# Fitting a minibinder to the helix and loop surface of a four-helix bundle

A surface that mixes leucines and aromatic rings with charged groups and exposed backbone poses a chemical problem: a partner must cover the nonpolar parts without stranding polar atoms away from water. Such a site lies on a four-helix bundle protein from Candidatus Cloacimonadota, approached here with a 64-residue minibinder. All structures and binding outcomes below come from computation, not experiment.

Target sequence: MANISELSIYHNALELSNKIWSICLKWNSFAQNTVGYQIVKAADSISANLAEGYGRFHIKDNIHFCYYSRGSLEETKDWLRKSKARKLISENTYHELSDEIIIIAKQLNKYITSLKKKLHQLSQSRTMNQETSTKPEVFTCSPG

Starting binder: NRFGRDSPAIQAFYRVLRNLFGDEATRKRLLEEFLAAAQEEAEEASEEEREHLRNLYEFAKALV

Computed backbone of the complex, before any changes:
Amino acid sequence: MANISELSIYHNALELSNKIWSICLKWNSFAQNTVGYQIVKAADSISANLAEGYGRFHIKDNIHFCYYSRGSLEETKDWLRKSKARKLISENTYHELSDEIIIIAKQLNKYITSLKKKLHQLSQSRTMNQETSTKPEVFTCSPG
Amino acid sequence: NRFGRDSPAIQAFYRVLRNLFGDEATRKRLLEEFLAAAQEEAEEASEEEREHLRNLYEFAKALV
């Protein structure tokens, strides 16, 4: 069963970056090649860093990529402020995107906290004395 | 190493995610390729690695 938190953060990050892409497509060439290039790159990196982390086997690696994703989120926020100041987006659009960023930031911080707790619990439990290898099949082919 | 981020299964996982906006046939084909790579890699994997691969498949399937 898929992790609901990971899916929700990833989906919201994709939705944000797609909204930003669509906004930037309406700008003149100068804005697209300056602000547009930077904000699209930053926004796409939010989901890209999450995906990289989710693919990592080790929780510690996942946490690092979550930090990179959070950095990209802050960079996107900064470019949104500049976009508003340069009149590339309306006040209403700025607030709508800012609200989406707040939601993602809260989700990401909660997710990071849960990963840190899991990592701490693993270090406390130490490794099991020996591996119990009665695991069922990893995958079942299920046409979908 | 062979079980790390360079594994064929992990790379196939990333390909699914990079193509989520592609047509339905492409998305489904890449998901099937990921499943096949994950099943092959799982034969040599630890229990923890198998669980990780299963979690990634469920994540990718939910998006495709």
């Amino acid at each position: 069963m898929a992790n609901i938190s990971e899916l929700s953060i990833y989906h919201n990050a994709l939705e944000l970056s797609n909204k930003i892409w669509s906004i930037c497509l309406k700008w003149n060439s100068f804005a697209q090649n300056t602000v547009g290039y930077q904000i699209v790159k930053a926004a796409d990196s939010i989901s890209a860093n999450l995906a990289e982390g989710y693919g990592r086997f080790h929780i510690k690696d996942n946490i690092h990529f979550c930090y990179y994703s959070r950095g990209s989120l802050e960079e996107t926020k900064d470019w949104l402020r500049k976009s508003k100041a340069r009149k590339l987006i309306s006040e209403n659009t700025y607030h709508e995107l800012s609200d989406e960023i707040i939601i993602i930031a809260k989700q990401l911080n909660k997710y990071i906290t849960s990963l840190k707790k899991k990592l701490h619990q693993l270090s406390q439990s130490r490794t099991m004395n020996q591996e119990t290898s009665t695991k069922p099949e990893v995958f079942t082919c299920s046409p979908g | 190493n062979r079980f790390g981020r360079d594994s064929p299964a992990i790379q196939a996982f990333y390909r699914v995610l990079r193509n989520l906006f592609g047509d339905e046939a492409t998305r489904k084909r890449l998901l099937e390729e990921f499943l096949a790579a994950a099943q092959e890699e799982a034969e040599e994997a630890s229990e923890e690695e198998r669980e990780h691969l299963r979690n990634l498949y469920e994540f990718a399937k939910a998006l495709v």

Each step applies one or two swaps to the working design, the best binder so far, and is compared with it. Swaps always refer to binder residues.

## 1. Arg5→Pro and Leu35→Lys

Loop residue Arg5 lies near the like-charged target Arg56, while Leu35 in helix 2 has no persistent target contact. Predicted binding is essentially unchanged, and neither swap is kept. Pro5 only grazes Arg56 and Lys35 finds no partner, so removing the apparent repulsion brings no evident benefit in this pair.

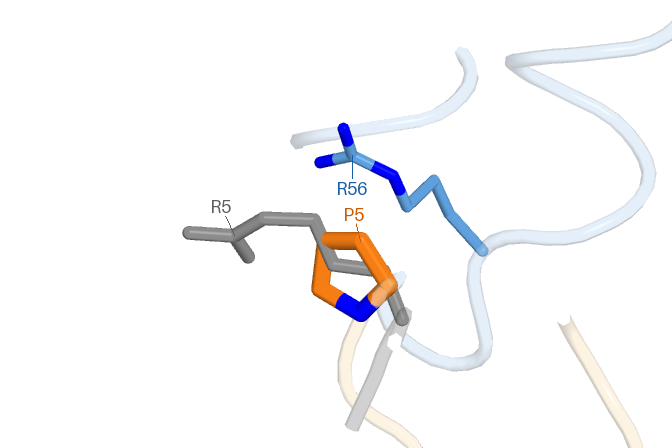
Arg5→Pro beside target Arg56, with the old side chain gray, the new one orange and the target blue. These views use one predicted model apiece and draw its polar contacts as dashes; the text counts only contacts that most of the models share.

## 2. Phe3→Leu and Glu41→Ala

Neither loop residue Phe3 nor Glu41 in helix 2 touches the target consistently. The modelled interaction gets stronger, and both swaps enter the working design. Leu3 rests against target Phe57, binder Phe13 gains target Tyr54, and Ala41 makes no lasting contact. The new nonpolar packing is a plausible cause, although this step cannot separate the swaps.

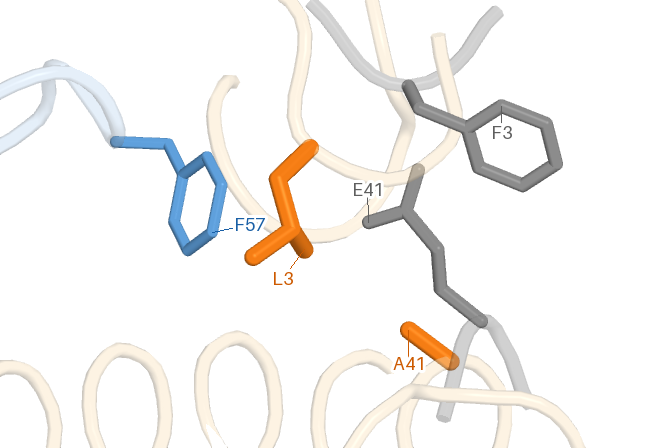
Phe3→Leu and Glu41→Ala, shown with target Phe57.

## 3. Leu17→Met

Leu17 in helix 1 sits against target Ala51. Predicted binding is improved, so Met17 is carried forward. It touches both Ala51 and Tyr10 of the target, probably because its longer, flexible chain can span them. The gain comes despite lost contacts between binder Phe13 and target Tyr54, and binder Phe21 and target Leu14.

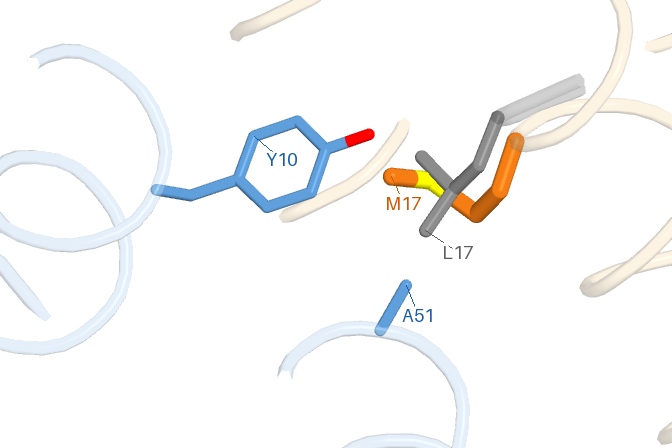
Leu17→Met with target Tyr10 and Ala51.

## 4. Glu24→Arg

Glu24 in helix 2 has no regular partner on the target. Reversing its charge leaves predicted binding about the same, and the swap is set aside. Arg24 also stays clear of the target, which likely explains the indifference.

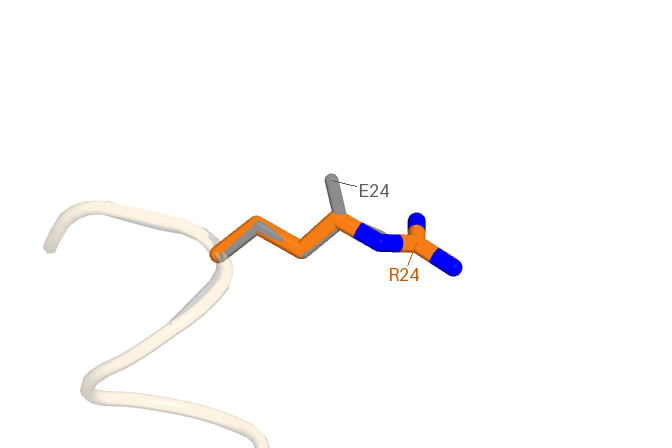
Glu24→Arg, with the old binder overlaid on the new pose and no target residue near enough to draw.

## 5. Tyr14→Trp and Met17→Phe

In helix 1, Tyr14 hydrogen-bonds to the backbone of target Glu52 and lies against Glu52 and Gly55; Met17 touches Tyr10 and Ala51. The variant is expected to be a much weaker binder and is dropped. Trp14 bonds to the Ala51 backbone instead and additionally reaches Arg56, while Phe17 keeps methionine's partners. Contacts remain plentiful, so the bulkier rings may simply fit less well, though neither can be blamed individually.

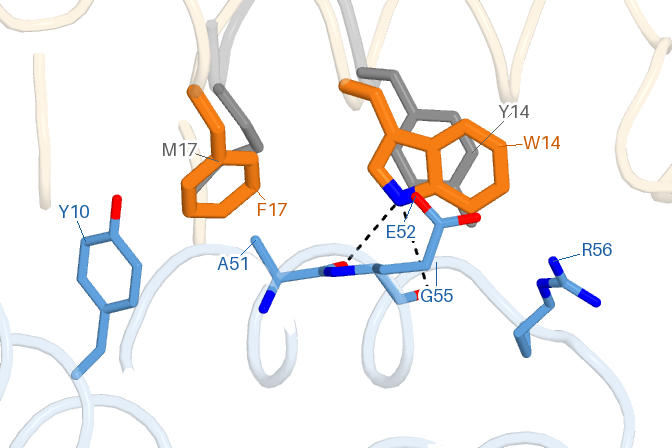
Tyr14→Trp and Met17→Phe with target Tyr10, Ala51, Glu52, Gly55 and Arg56.

## 6. Phe13→Leu and Tyr14→His

Both helix 1 rings cover target Gly55, and Tyr14 also bonds to the Glu52 backbone. The modelled interaction gets far weaker, and the pair is discarded. No reliable binding arrangement emerges. Perhaps the smaller side chains cannot cover the glycine or reach the backbone.

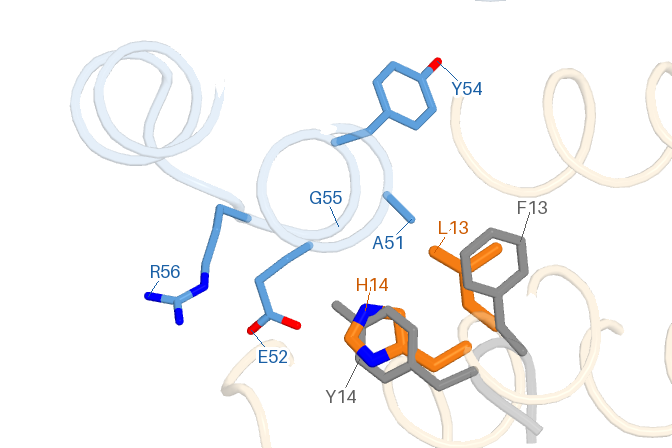
Phe13→Leu and Tyr14→His with target Ala51, Glu52, Tyr54, Gly55 and Arg56.

## 7. Leu56→Ile and Leu63→Arg

In helix 3, Leu56 meets target Gly55, and Leu63 meets Leu7 and Tyr10. Predicted binding is reduced, so both leucines stay. Ile56 touches Tyr54 instead of Gly55, Arg63 retains only Tyr10, and binder Glu58 leaves target Met1 and Ala2. Either altered branching or a charge beside nonpolar groups could be responsible.

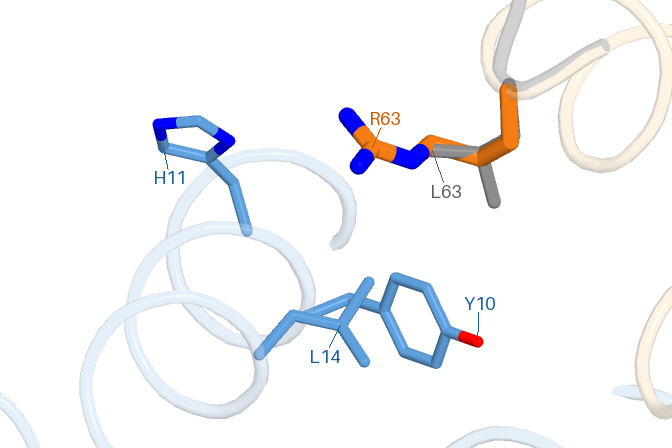
Leu63→Arg with target Tyr10, His11 and Leu14, the old binder overlaid on the new pose.

## 8. Leu3→Phe

Leu3 contacts target Phe57, and this swap restores the starting residue while retaining Ala41 and Met17. The result is expected to be a weaker binder, so Leu3 remains. Phe3 merely brushes Phe57, and a new salt bridge from binder Glu48 to target Arg126 does not compensate. This isolates a benefit of leucine, which probably fits the ring better.

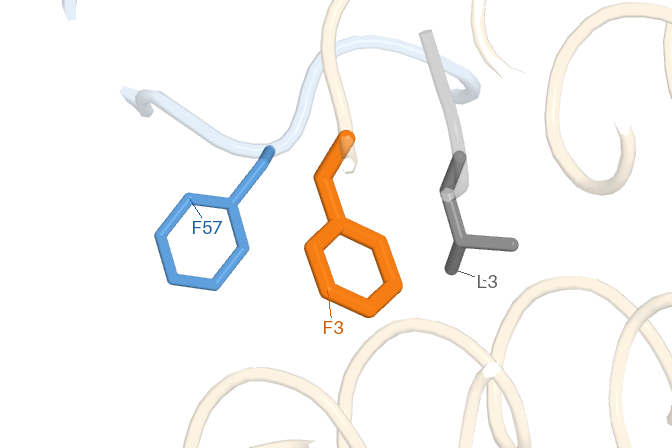
Leu3→Phe beside target Phe57.

## 9. Phe21→Asp

Loop residue Phe21 only skims target Leu14 and Asn18 in the working design. Predicted binding holds roughly level, and the swap is not adopted. Asp21 has no sustained contact, suggesting that this edge of the site contributes little.

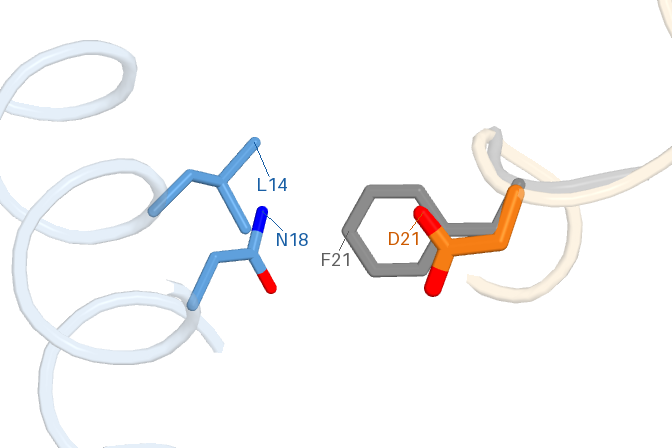
Phe21→Asp with target Leu14 and Asn18.

## 10. Leu56→His

Leu56 lies against target Gly55. With histidine, predicted binding is sharply reduced, and the swap is rejected. The complex has no dependable modelled arrangement. Glycine lets a partner approach the backbone closely, and a flat, polar ring probably suits that space poorly.

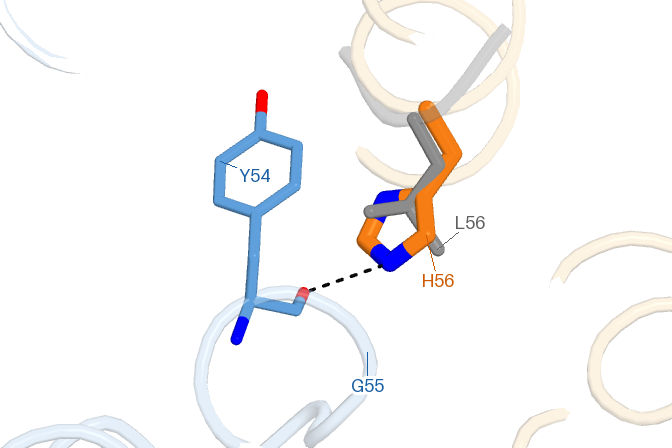
Leu56→His with target Tyr54 and Gly55.

## 11. Phe59→Lys

Phe59 in helix 3 nestles among target Glu6, Leu7, Tyr10 and Tyr54. The modelled interaction gets much weaker, and phenylalanine is retained. Lys59 forms a salt bridge with Glu6 and still touches Tyr54, but loses Leu7 and Tyr10. An ion pair apparently cannot replace a ring in this largely hydrophobic patch.

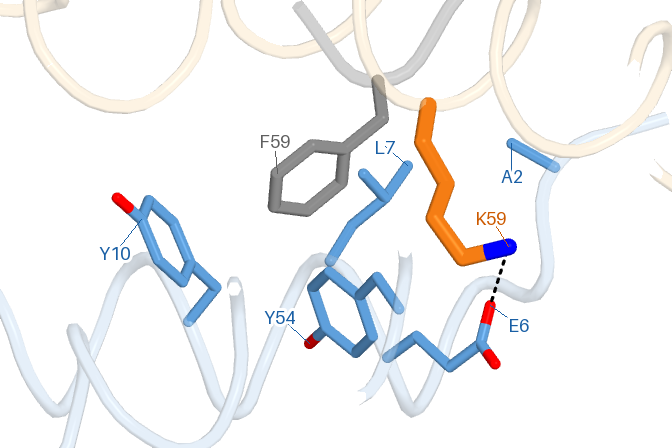
Phe59→Lys with target Ala2, Glu6, Leu7, Tyr10 and Tyr54.

## 12. Leu56→Lys

Here lysine replaces the leucine covering target Gly55. A far weaker binder is expected, and the working design stands. The model cannot place the variant with confidence, plausibly because a charged group would be shielded from water here.

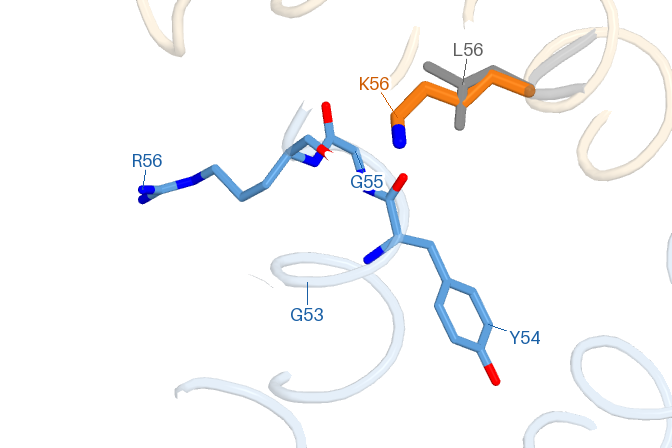
Leu56→Lys overlaid on the earlier pose, with target Gly53, Tyr54, Gly55 and Arg56.

## 13. Glu49→Arg

Glu49 in helix 3 flanks target Phe57. Predicted binding is greatly reduced, so the swap is abandoned. Arg49 still touches the ring, but binder Leu3 no longer does. Arginine's length or charge may disturb the packing around Phe57, though the contacts only partly explain so large a loss.

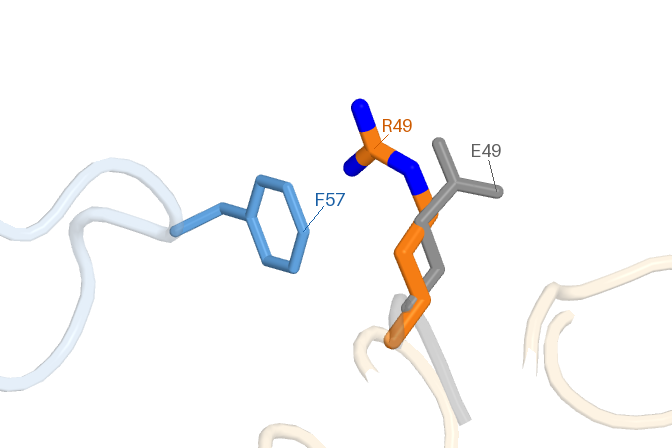
Glu49→Arg beside target Phe57.

## 14. Leu3→Lys and Glu58→Arg

Leu3 touches target Phe57, while Glu58 in helix 3 lies against target Met1 and Ala2. Together the swaps make the modelled interaction far weaker, and neither is retained. Both new side chains lose steady contact with the target. Giving up packing at two places probably matters, but their shares are unknown.

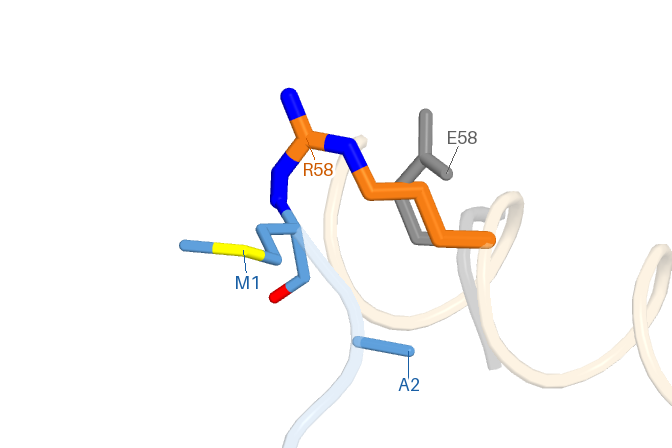
Glu58→Arg with target Met1 and Ala2.

## 15. Tyr14→Arg

Tyr14 supplies a hydrogen bond to the target Glu52 backbone and covers Glu52 and Gly55. Predicted binding is markedly reduced, and tyrosine stays. Arg14 forms a salt bridge with Glu52 but gives up the backbone bond and the packing. The position seems to need tyrosine's shape and hydroxyl more than a complementary charge.

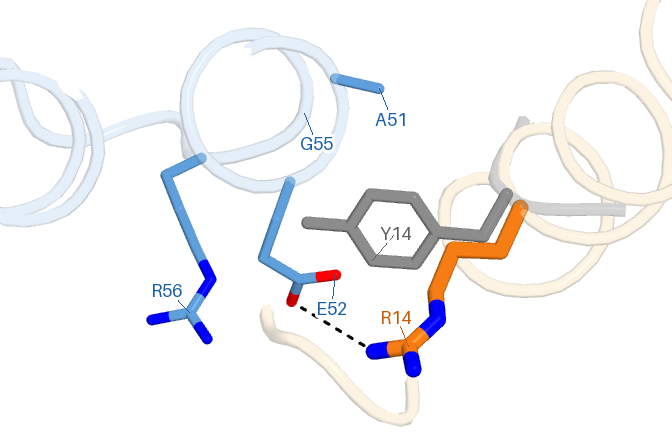
Tyr14→Arg with target Ala51, Glu52, Gly55 and Arg56.

## 16. His52→Asn

His52 in helix 3 hydrogen-bonds to the target Gly55 backbone and leans on Phe57. The modelled interaction weakens severely, and the swap is discarded. No trustworthy arrangement is found. Asparagine can form hydrogen bonds, but probably lacks the reach and ring surface to do both jobs.

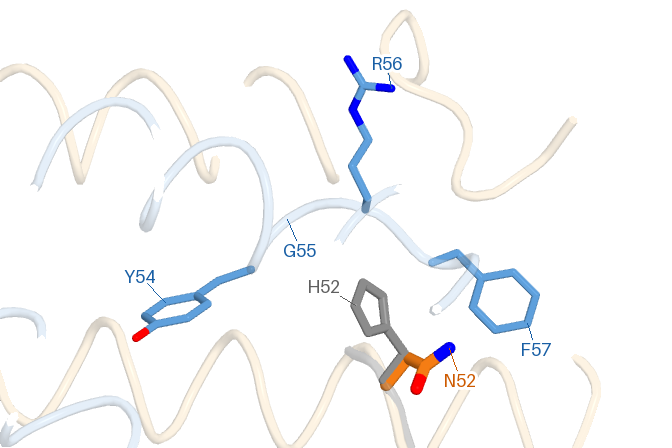
His52→Asn overlaid on the earlier pose, with target Tyr54, Gly55, Arg56 and Phe57.

## 17. Ile10→Tyr and Leu56→Asn

Ile10 in helix 1 just grazes target Gly55, which Leu56 contacts directly. This variant is expected to bind much more weakly and is dropped. Tyr10 of the binder touches Gly55 and Arg56 and takes over the Glu52 backbone bond, while Tyr14 loses that bond and its Gly55 contact. Asn56 scarcely meets Tyr54 or Gly55. Competition between the tyrosines and the loss of leucine could both contribute.

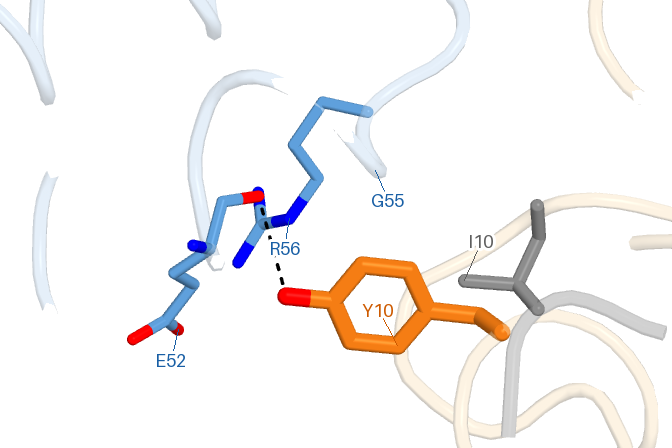
Ile10→Tyr with target Glu52, Gly55 and Arg56.

## 18. Glu49→His and Leu63→Val

Glu49 borders target Phe57, and Leu63 touches target Leu7 and Tyr10. Predicted binding is practically unchanged, so the working design is kept. His49 maintains the Phe57 contact, while Val63 holds only Tyr10. Both positions appear to tolerate these largely uncharged replacements, unless their effects cancel.

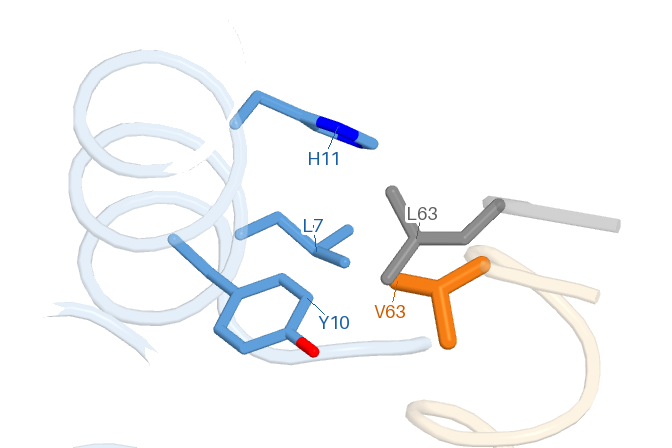
Leu63→Val with target Leu7, Tyr10 and His11.

## What the target wants from a binder

The best design is that of step 3, carrying Phe3→Leu, Leu17→Met and Glu41→Ala. It is expected to be a much stronger binder than the start, and its interface is modelled with confidence.

Final binder: NRLGRDSPAIQAFYRVMRNLFGDEATRKRLLEEFLAAAQEAAEEASEEEREHLRNLYEFAKALV

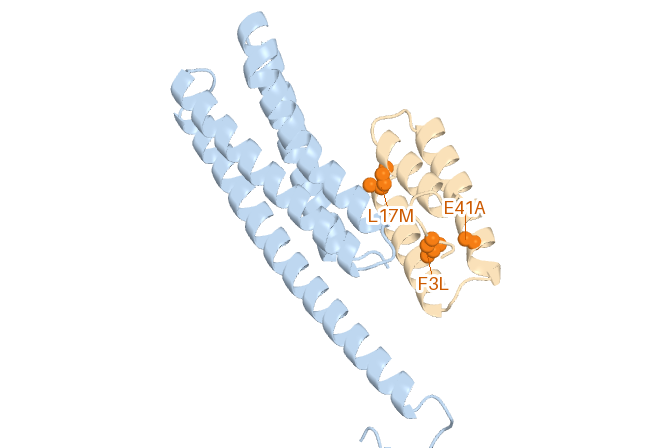
The final complex, with the target pale blue, the binder pale orange and side chains that differ from the start as orange spheres.

The predictions favor close coverage of target Gly55 and the nearby backbone. Binder Tyr14 and His52 each combine a ring with a backbone hydrogen bond, while Leu56 supplies nonpolar packing, as does Phe13, which was never changed alone. Around this centre, they favor leucine at binder position 3 against target Phe57, flexible methionine at 17 across Tyr10 and Ala51, and phenylalanine at 59 among Leu7, Tyr10 and Tyr54.

Binder positions 21 and 24 appear permissive, and histidine at 49 with valine at 63 is tolerated. The predictions argue against polar or charged side chains at 56, arginine at 49, and larger rings at 14 and 17 together. They also disfavor trading aromatic packing for a salt bridge at either 14 or 59.